# A nanobody against a PaaR repeat-containing protein

We begin with a nanobody that has no reliably modelled way of sitting on its target, a bacterial PaaR repeat-containing protein. Every structure and binding effect I describe is computed rather than measured.

Here is the target: MPPAARIGDKISHLATGVTPGPPTGTIGPPGGQALPPGTPGGPLLGVSSVLIGGKPAAVVGTVCVCEKPPQHAVLLLTNRIVPAVPPPLRRVLIGGHQAARRGDATTCKAVVSTGATTVLIGG

And here is the starting binder: QVQLQESGGGLVAAGGSLRLSCAASGNISSNYIVGWYRQAPGKERELVASIDGYGYTYYADSVKGRFTISRDNAKNTVYLAMASLKPEDTAVYYCAAHKVDYSGYYGPFDLDYAYWGQGTQVTVSS

The predicted pose of the binder on its target:
Amino acid sequence: MPPAARIGDKISHLATGVTPGPPTGTIGPPGGQALPPGTPGGPLLGVSSVLIGGKPAAVVGTVCVCEKPPQHAVLLLTNRIVPAVPPPLRRVLIGGHQAARRGDATTCKAVVSTGATTVLIGG
Amino acid sequence: QVQLQESGGGLVAAGGSLRLSCAASGNISSNYIVGWYRQAPGKERELVASIDGYGYTYYADSVKGRFTISRDNAKNTVYLAMASLKPEDTAVYYCAAHKVDYSGYYGPFDLDYAYWGQGTQVTVSS
């Protein structure tokens, strides 16, 4: 079972099709910028009522920042942790959303490459 | 189909300011992210700033604190206010509209699905 992902964990693009390369970005918004009014809600900033290793839990729909390659930064709030394919039958929910874990993909096709090794997520 | 037209480029002295405009012929609603890119001679095109339909922004480190991107949805126009210009800001500046779909997390991320403007030259003299 892979480690749980949190705000601050890393994402990486795959170097050889299945092996993550060096980190290309981070789960969470850059620099603490406040969300504009009317921004689609839900899990963008993770679930701050659940801390894993002192950091807010990340879930499907949590925003990521990717800057390698730099053009991936154009995605802004649309670069998200995405649901697994095929859909998992037993993934635990955090705040009503699927818990994110190492190996989960993002919109820019990176993968979550770090996580809390003390909390493992099945499914 | 969206067509984009940049304007506001020109020659300006170092330390000066310019405001670029990106006017769209089609609706660039909340389903589009607009990015300003630049390409200097002999260099690859690079993302300078971007703004989504809700006003969330990104800036490249080289322009933070000097450039401001903004969006006027009523005028279907995105602006790049450029201050404290340096000779290294000299480039052709392009706007691009990237269609996004929040309902389809799995949609392709592909810069080829953007609509691009023709570009506007910015020249900063030393």

Residues are numbered sequentially along each chain, with no antibody scheme. Each mutant is made from, and compared with, the best design so far, which I call the template.

## Position 109 in CDR3

We assess F to E at position 109, and the binder is predicted to underperform the template. Neither version settles into a dependable pose, so contacts cannot tell us why. Perhaps a negative charge is a poor replacement for a hydrophobic ring here.

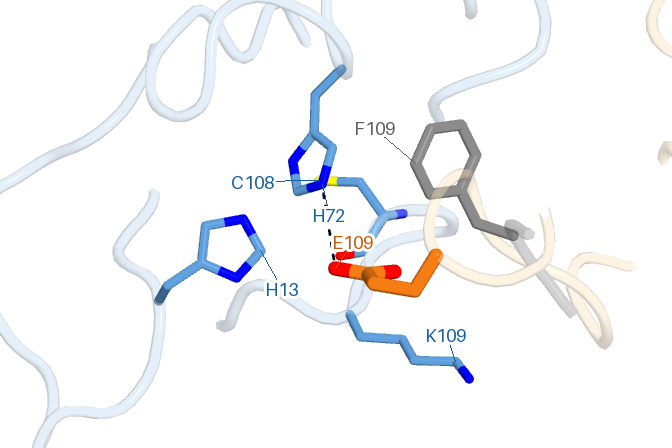
F to E at position 109, with the old binder laid onto the new pose, the old side chain gray, the new one orange, and target H13, H72, C108 and K109 blue. Each close-up shows one of several predicted models, with close polar atoms joined by dashes; the text follows the consensus of the predictions, so the two can differ.

After F to I at position 109, predicted binding is essentially unchanged. The pose is still uncertain, but the two mutants together suggest that this position prefers a sizeable hydrophobic side chain. We keep F109.

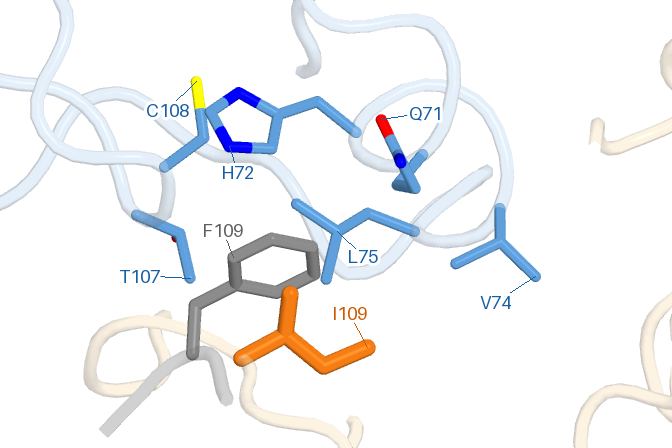
F to I at position 109, with target Q71, H72, V74 and L75.

## CDR2 and its surroundings

Give the binder S to D at position 50 and Y to L at position 54, and it is expected to bind worse. One substitution adds a charge and the other removes an aromatic ring. With both changed and no trustworthy pose, we cannot apportion the loss.

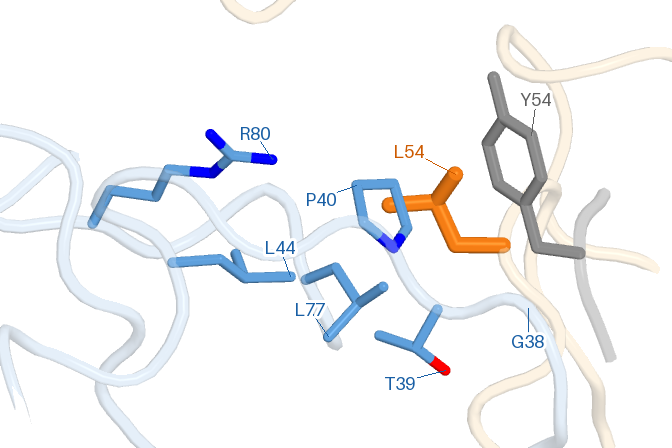
Y to L at position 54, with target T39, P40, L77 and R80.

With T to Y at position 57, predicted binding is far better than the template's. We now have a credible pose, in which binder Y57 lies against Q33 in a target loop and also makes a backbone hydrogen bond to it. The broad ring may help hold the backbone where that bond can form. This mutant becomes the template.

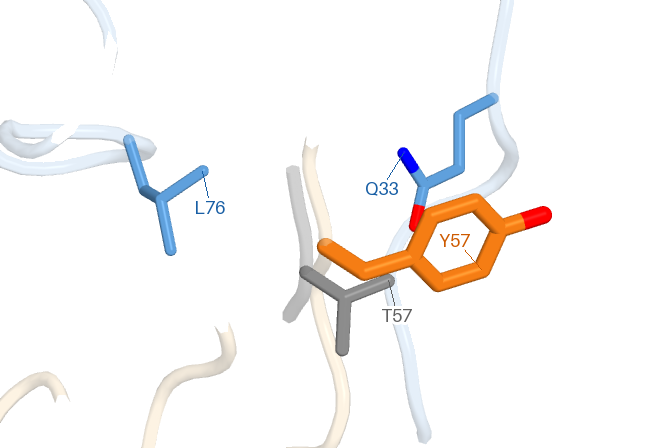
T to Y at position 57, with target Q33 and L76.

We assess G to F at position 55 together with Y to F at position 56, and the binder is predicted to fall far below the template. Before, binder G55 grazes target Q33 and P36, while Y56 spreads across target P29, P30, Q33, L35, P36, L76 and L77. Afterwards the pose is no longer reliable. A ring in place of glycine may distort the loop, though the lost tyrosine hydroxyl could matter too.

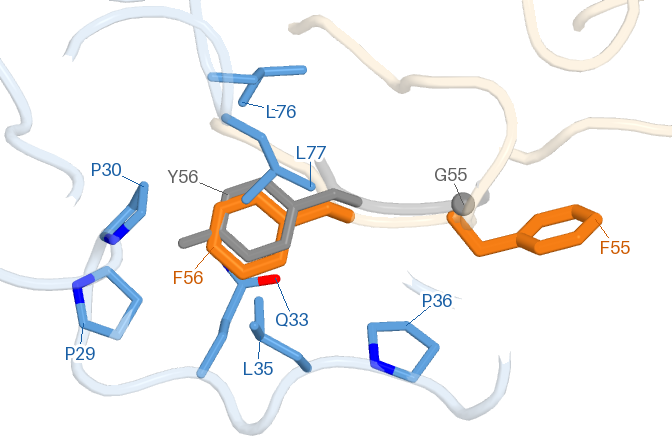
G to F at position 55 and Y to F at position 56, with target P30, Q33, L35, P36, L76 and L77.

After D to R at position 52, computed binding is sharply reduced. Binder D52 rests against target L76, whereas the arginine mutant has no clear placement. A long side chain of opposite charge may simply not fit where the short aspartate does.

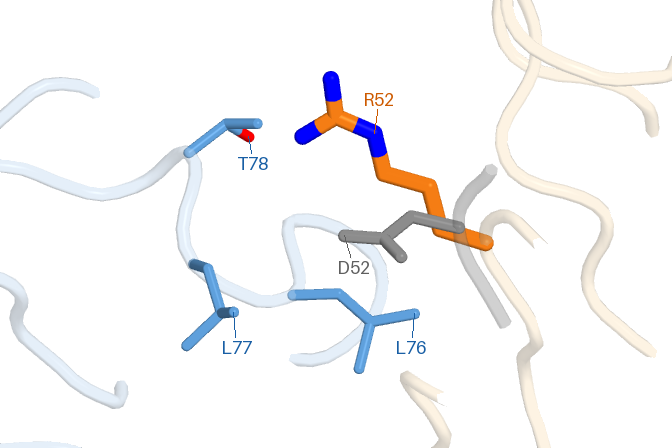
D to R at position 52, with target L76, L77 and T78.

If the binder is given Y to M at position 56, it is expected to bind better. Methionine keeps the tyrosine's contacts with target P30, Q33, L35, P36 and L77 but gives up P29 and L76, and binder Y54 leaves target P36. So the gain does not come from touching more residues. My inference is that a flexible hydrophobic chain follows this patch of prolines and leucines better than a rigid ring. We carry M56 forward.

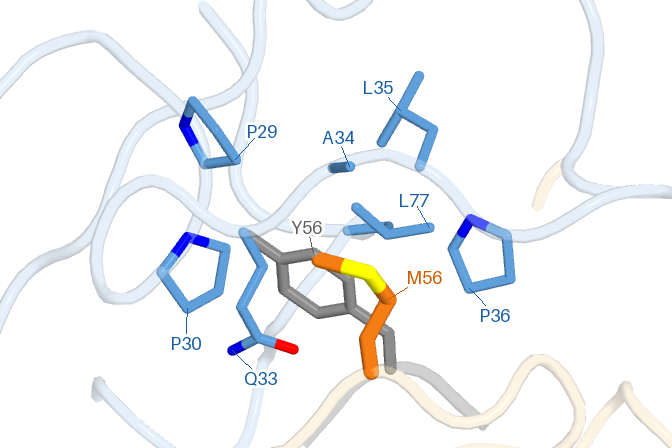
Y to M at position 56, with target P30, Q33, L35, P36 and L77.

With G to M at position 55, modelled binding is worse than the template's. Both residues only brush target Q33, so the contacts offer no explanation. Glycine may allow a backbone turn that larger residues strain.

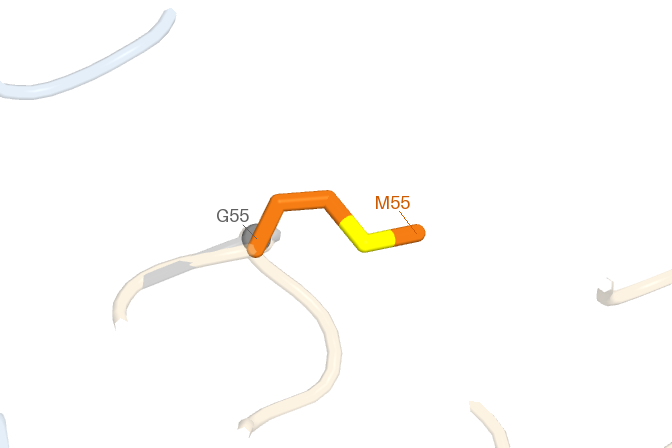
G to M at position 55, with no target residue near enough to be drawn.

## Around the target's short helix

We assess Y to V at position 58, and the binder is predicted to underperform the template by a wide margin. Binder Y58 lies against target E67 and against A73, in the helix spanning P70 to L75. Valine keeps A73 and picks up target P30 and L76, but loses E67. Those new contacts apparently cannot replace the ring's reach and flat surface.

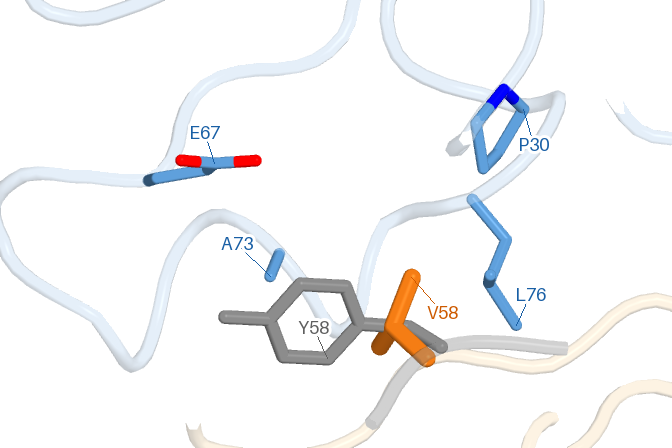
Y to V at position 58, with target P30, E67, A73 and L76.

After I to L at position 33, in CDR1, predicted binding is greatly reduced. Isoleucine meets target V74, L75 and L76. Leucine retains V74 and L75, and elsewhere binder Y102 loses target P40. The two side chains are isomers, so I suspect shape: branching farther from the backbone may sit awkwardly against the helix.

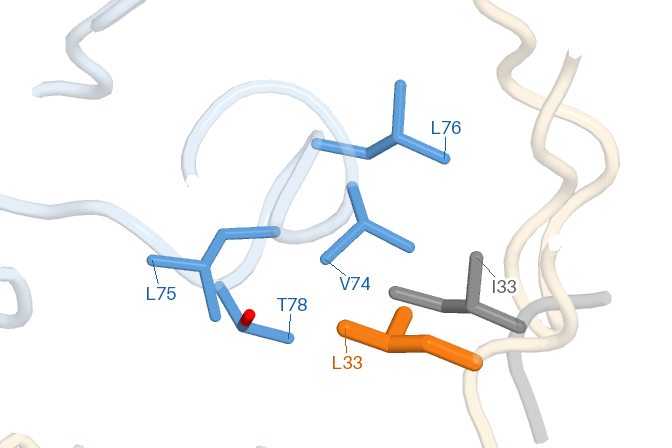
I to L at position 33, with target V74, L75, L76 and T78.

Give the binder G to Y at position 55 and Y to N at position 102, and it is expected to bind worse. Position 55 still only skims target Q33. In CDR3, Y102 covers target P40, L77 and T78, while asparagine finds no lasting partner. Binder I33 also loses target L76, and binder F109 loses target H72. Removing the ring at 102 is a plausible cost, but replacing G55 could contribute as well.

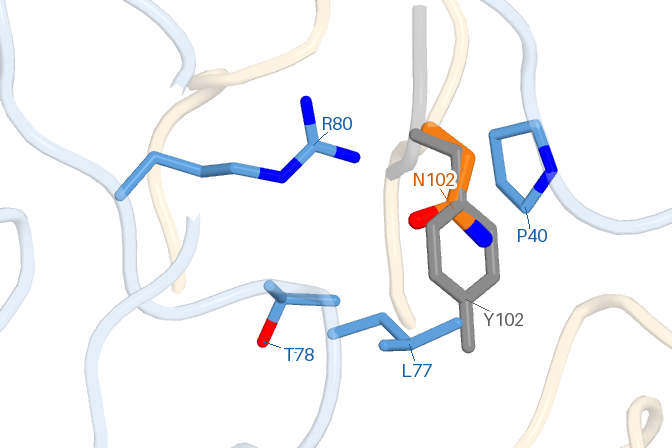
Y to N at position 102, with target P40, L77, T78 and R80.

With S to L at position 50, computed binding is far worse than the template's. Serine touches target V74, and leucine adds A73. Binder M56 gains target P29 and binder L111 gains V74, yet the binder's framework residue L47 loses both A73 and V74. The extra bulk seems to wedge the helix away from the framework.

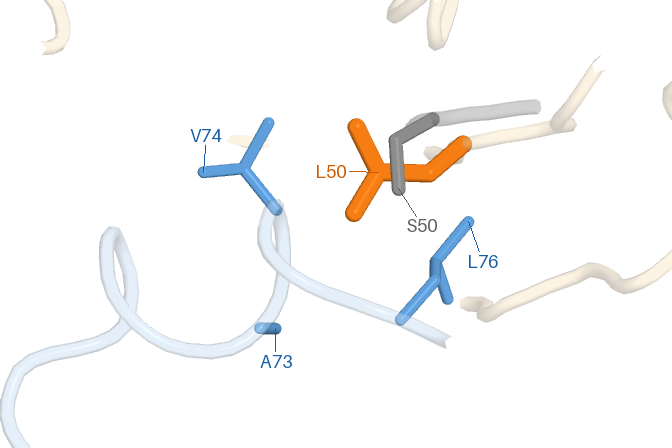
S to L at position 50, with target A73, V74 and L76.

We assess I to P at position 33 together with Y to K at position 106, and the binder is predicted to outperform the template by a wide margin. Proline keeps target L75 and trades V74 and L76 for T78. Binder Y106 rests on target P83, whereas lysine only grazes target K109.

The whole pose shifts. Binder D52 gains a hydrogen bond to the backbone of target L77, binder Y54 leaves target G38 and T39 for L77, and binder M56 reaches target L76, while binder Y58 lets go of target E67. This reseating around the two leucines may explain the gain, but we cannot credit either substitution alone. Both enter the template.

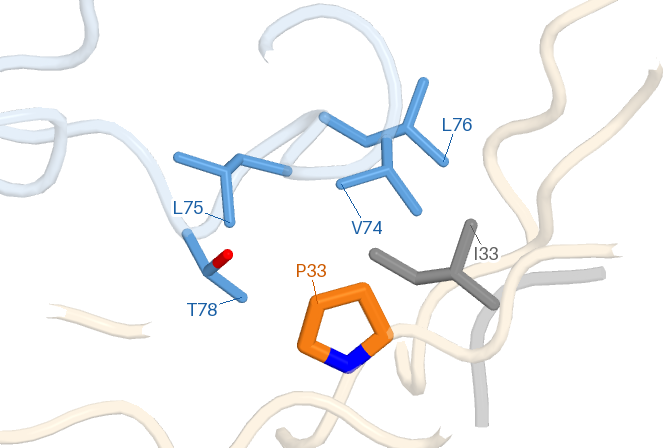
I to P at position 33, with target V74, L75, L76 and T78.

## Hydrophobic contacts in CDR3 and CDR2

After F to V at position 109, predicted binding is reduced. In this template, F109 lies along target Q71, H72, V74 and L75. Valine makes only glancing contact with target T107 and K109, while binder Y105 loses target V85 and binder P108 loses target L75. Valine is probably too short to hold this part of CDR3 against the helix.

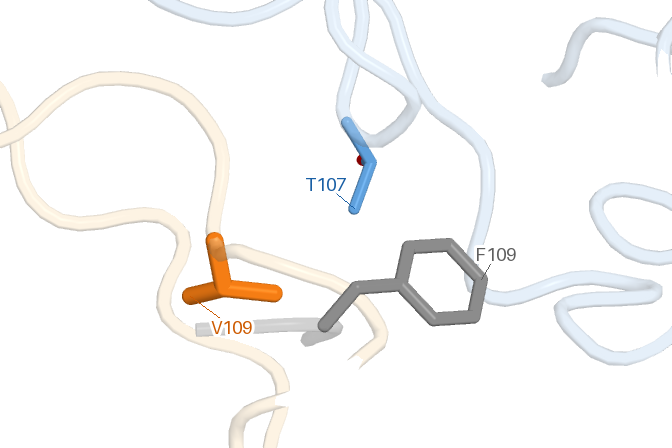
F to V at position 109, with the old binder laid onto the new pose and target T107 drawn.

If the binder is given M to S at position 56, it is expected to bind worse. Methionine spans target P30, Q33, L35, P36, L76 and L77. Serine forms a hydrogen bond to Q33 but packs against only P36 and L77. The new bond apparently does not repay the lost hydrophobic surface, so M56 stays.

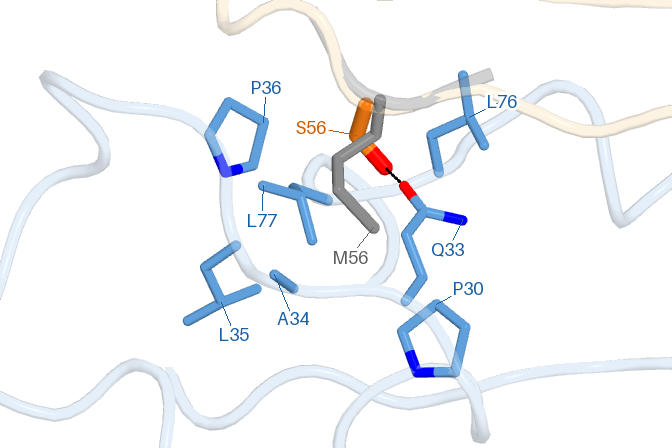
M to S at position 56, with target P30, Q33, L35, P36, L76 and L77.

## The interface as a whole

The best design carries I to P at position 33, Y to M at position 56, T to Y at position 57 and Y to K at position 106. It is predicted to bind far better than the start, with a confidently modelled interface.

Its sequence is: QVQLQESGGGLVAAGGSLRLSCAASGNISSNYPVGWYRQAPGKERELVASIDGYGMYYYADSVKGRFTISRDNAKNTVYLAMASLKPEDTAVYYCAAHKVDYSGYKGPFDLDYAYWGQGTQVTVSS

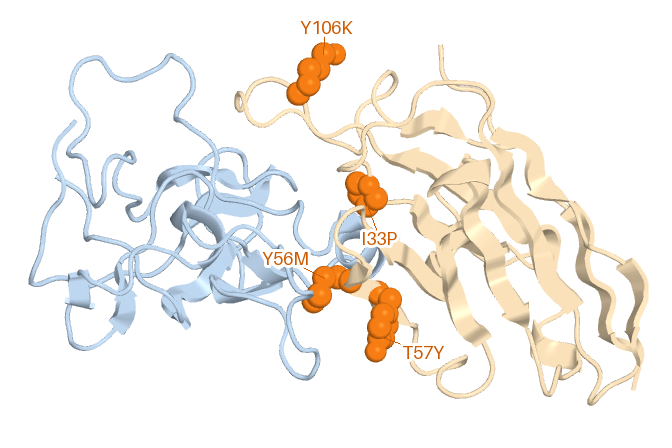
The whole final complex, with the target pale blue, the binder pale orange and the side chains that differ from the start as orange spheres.

So what does this target want? The predictions favor a binder that wraps its short helix and the following L76, L77 and T78. Binder L47, S50, Y58, H98 and F109 line the helix, while Y54 and Y102 reach beyond it to target R80. Binder M56 and Y57 hold the loop around target Q33.

As for side chains, the predictions favor a flexible hydrophobic one at 56, tyrosines at 57 and 58, and a large hydrophobic one at 109. They favor small residues at 50 and 55, and an aspartate at 52 that can bond to the target's backbone. P33 and K106 are supported only as a pair, and the rings at 54 and 102 are tested only alongside other substitutions.

They argue against bulk at 50 or 55, arginine at 52, leucine at 33 and glutamate at 109, and against cutting 56 down to serine, or 58 or 109 down to valine, even when the smaller side chain finds new contacts.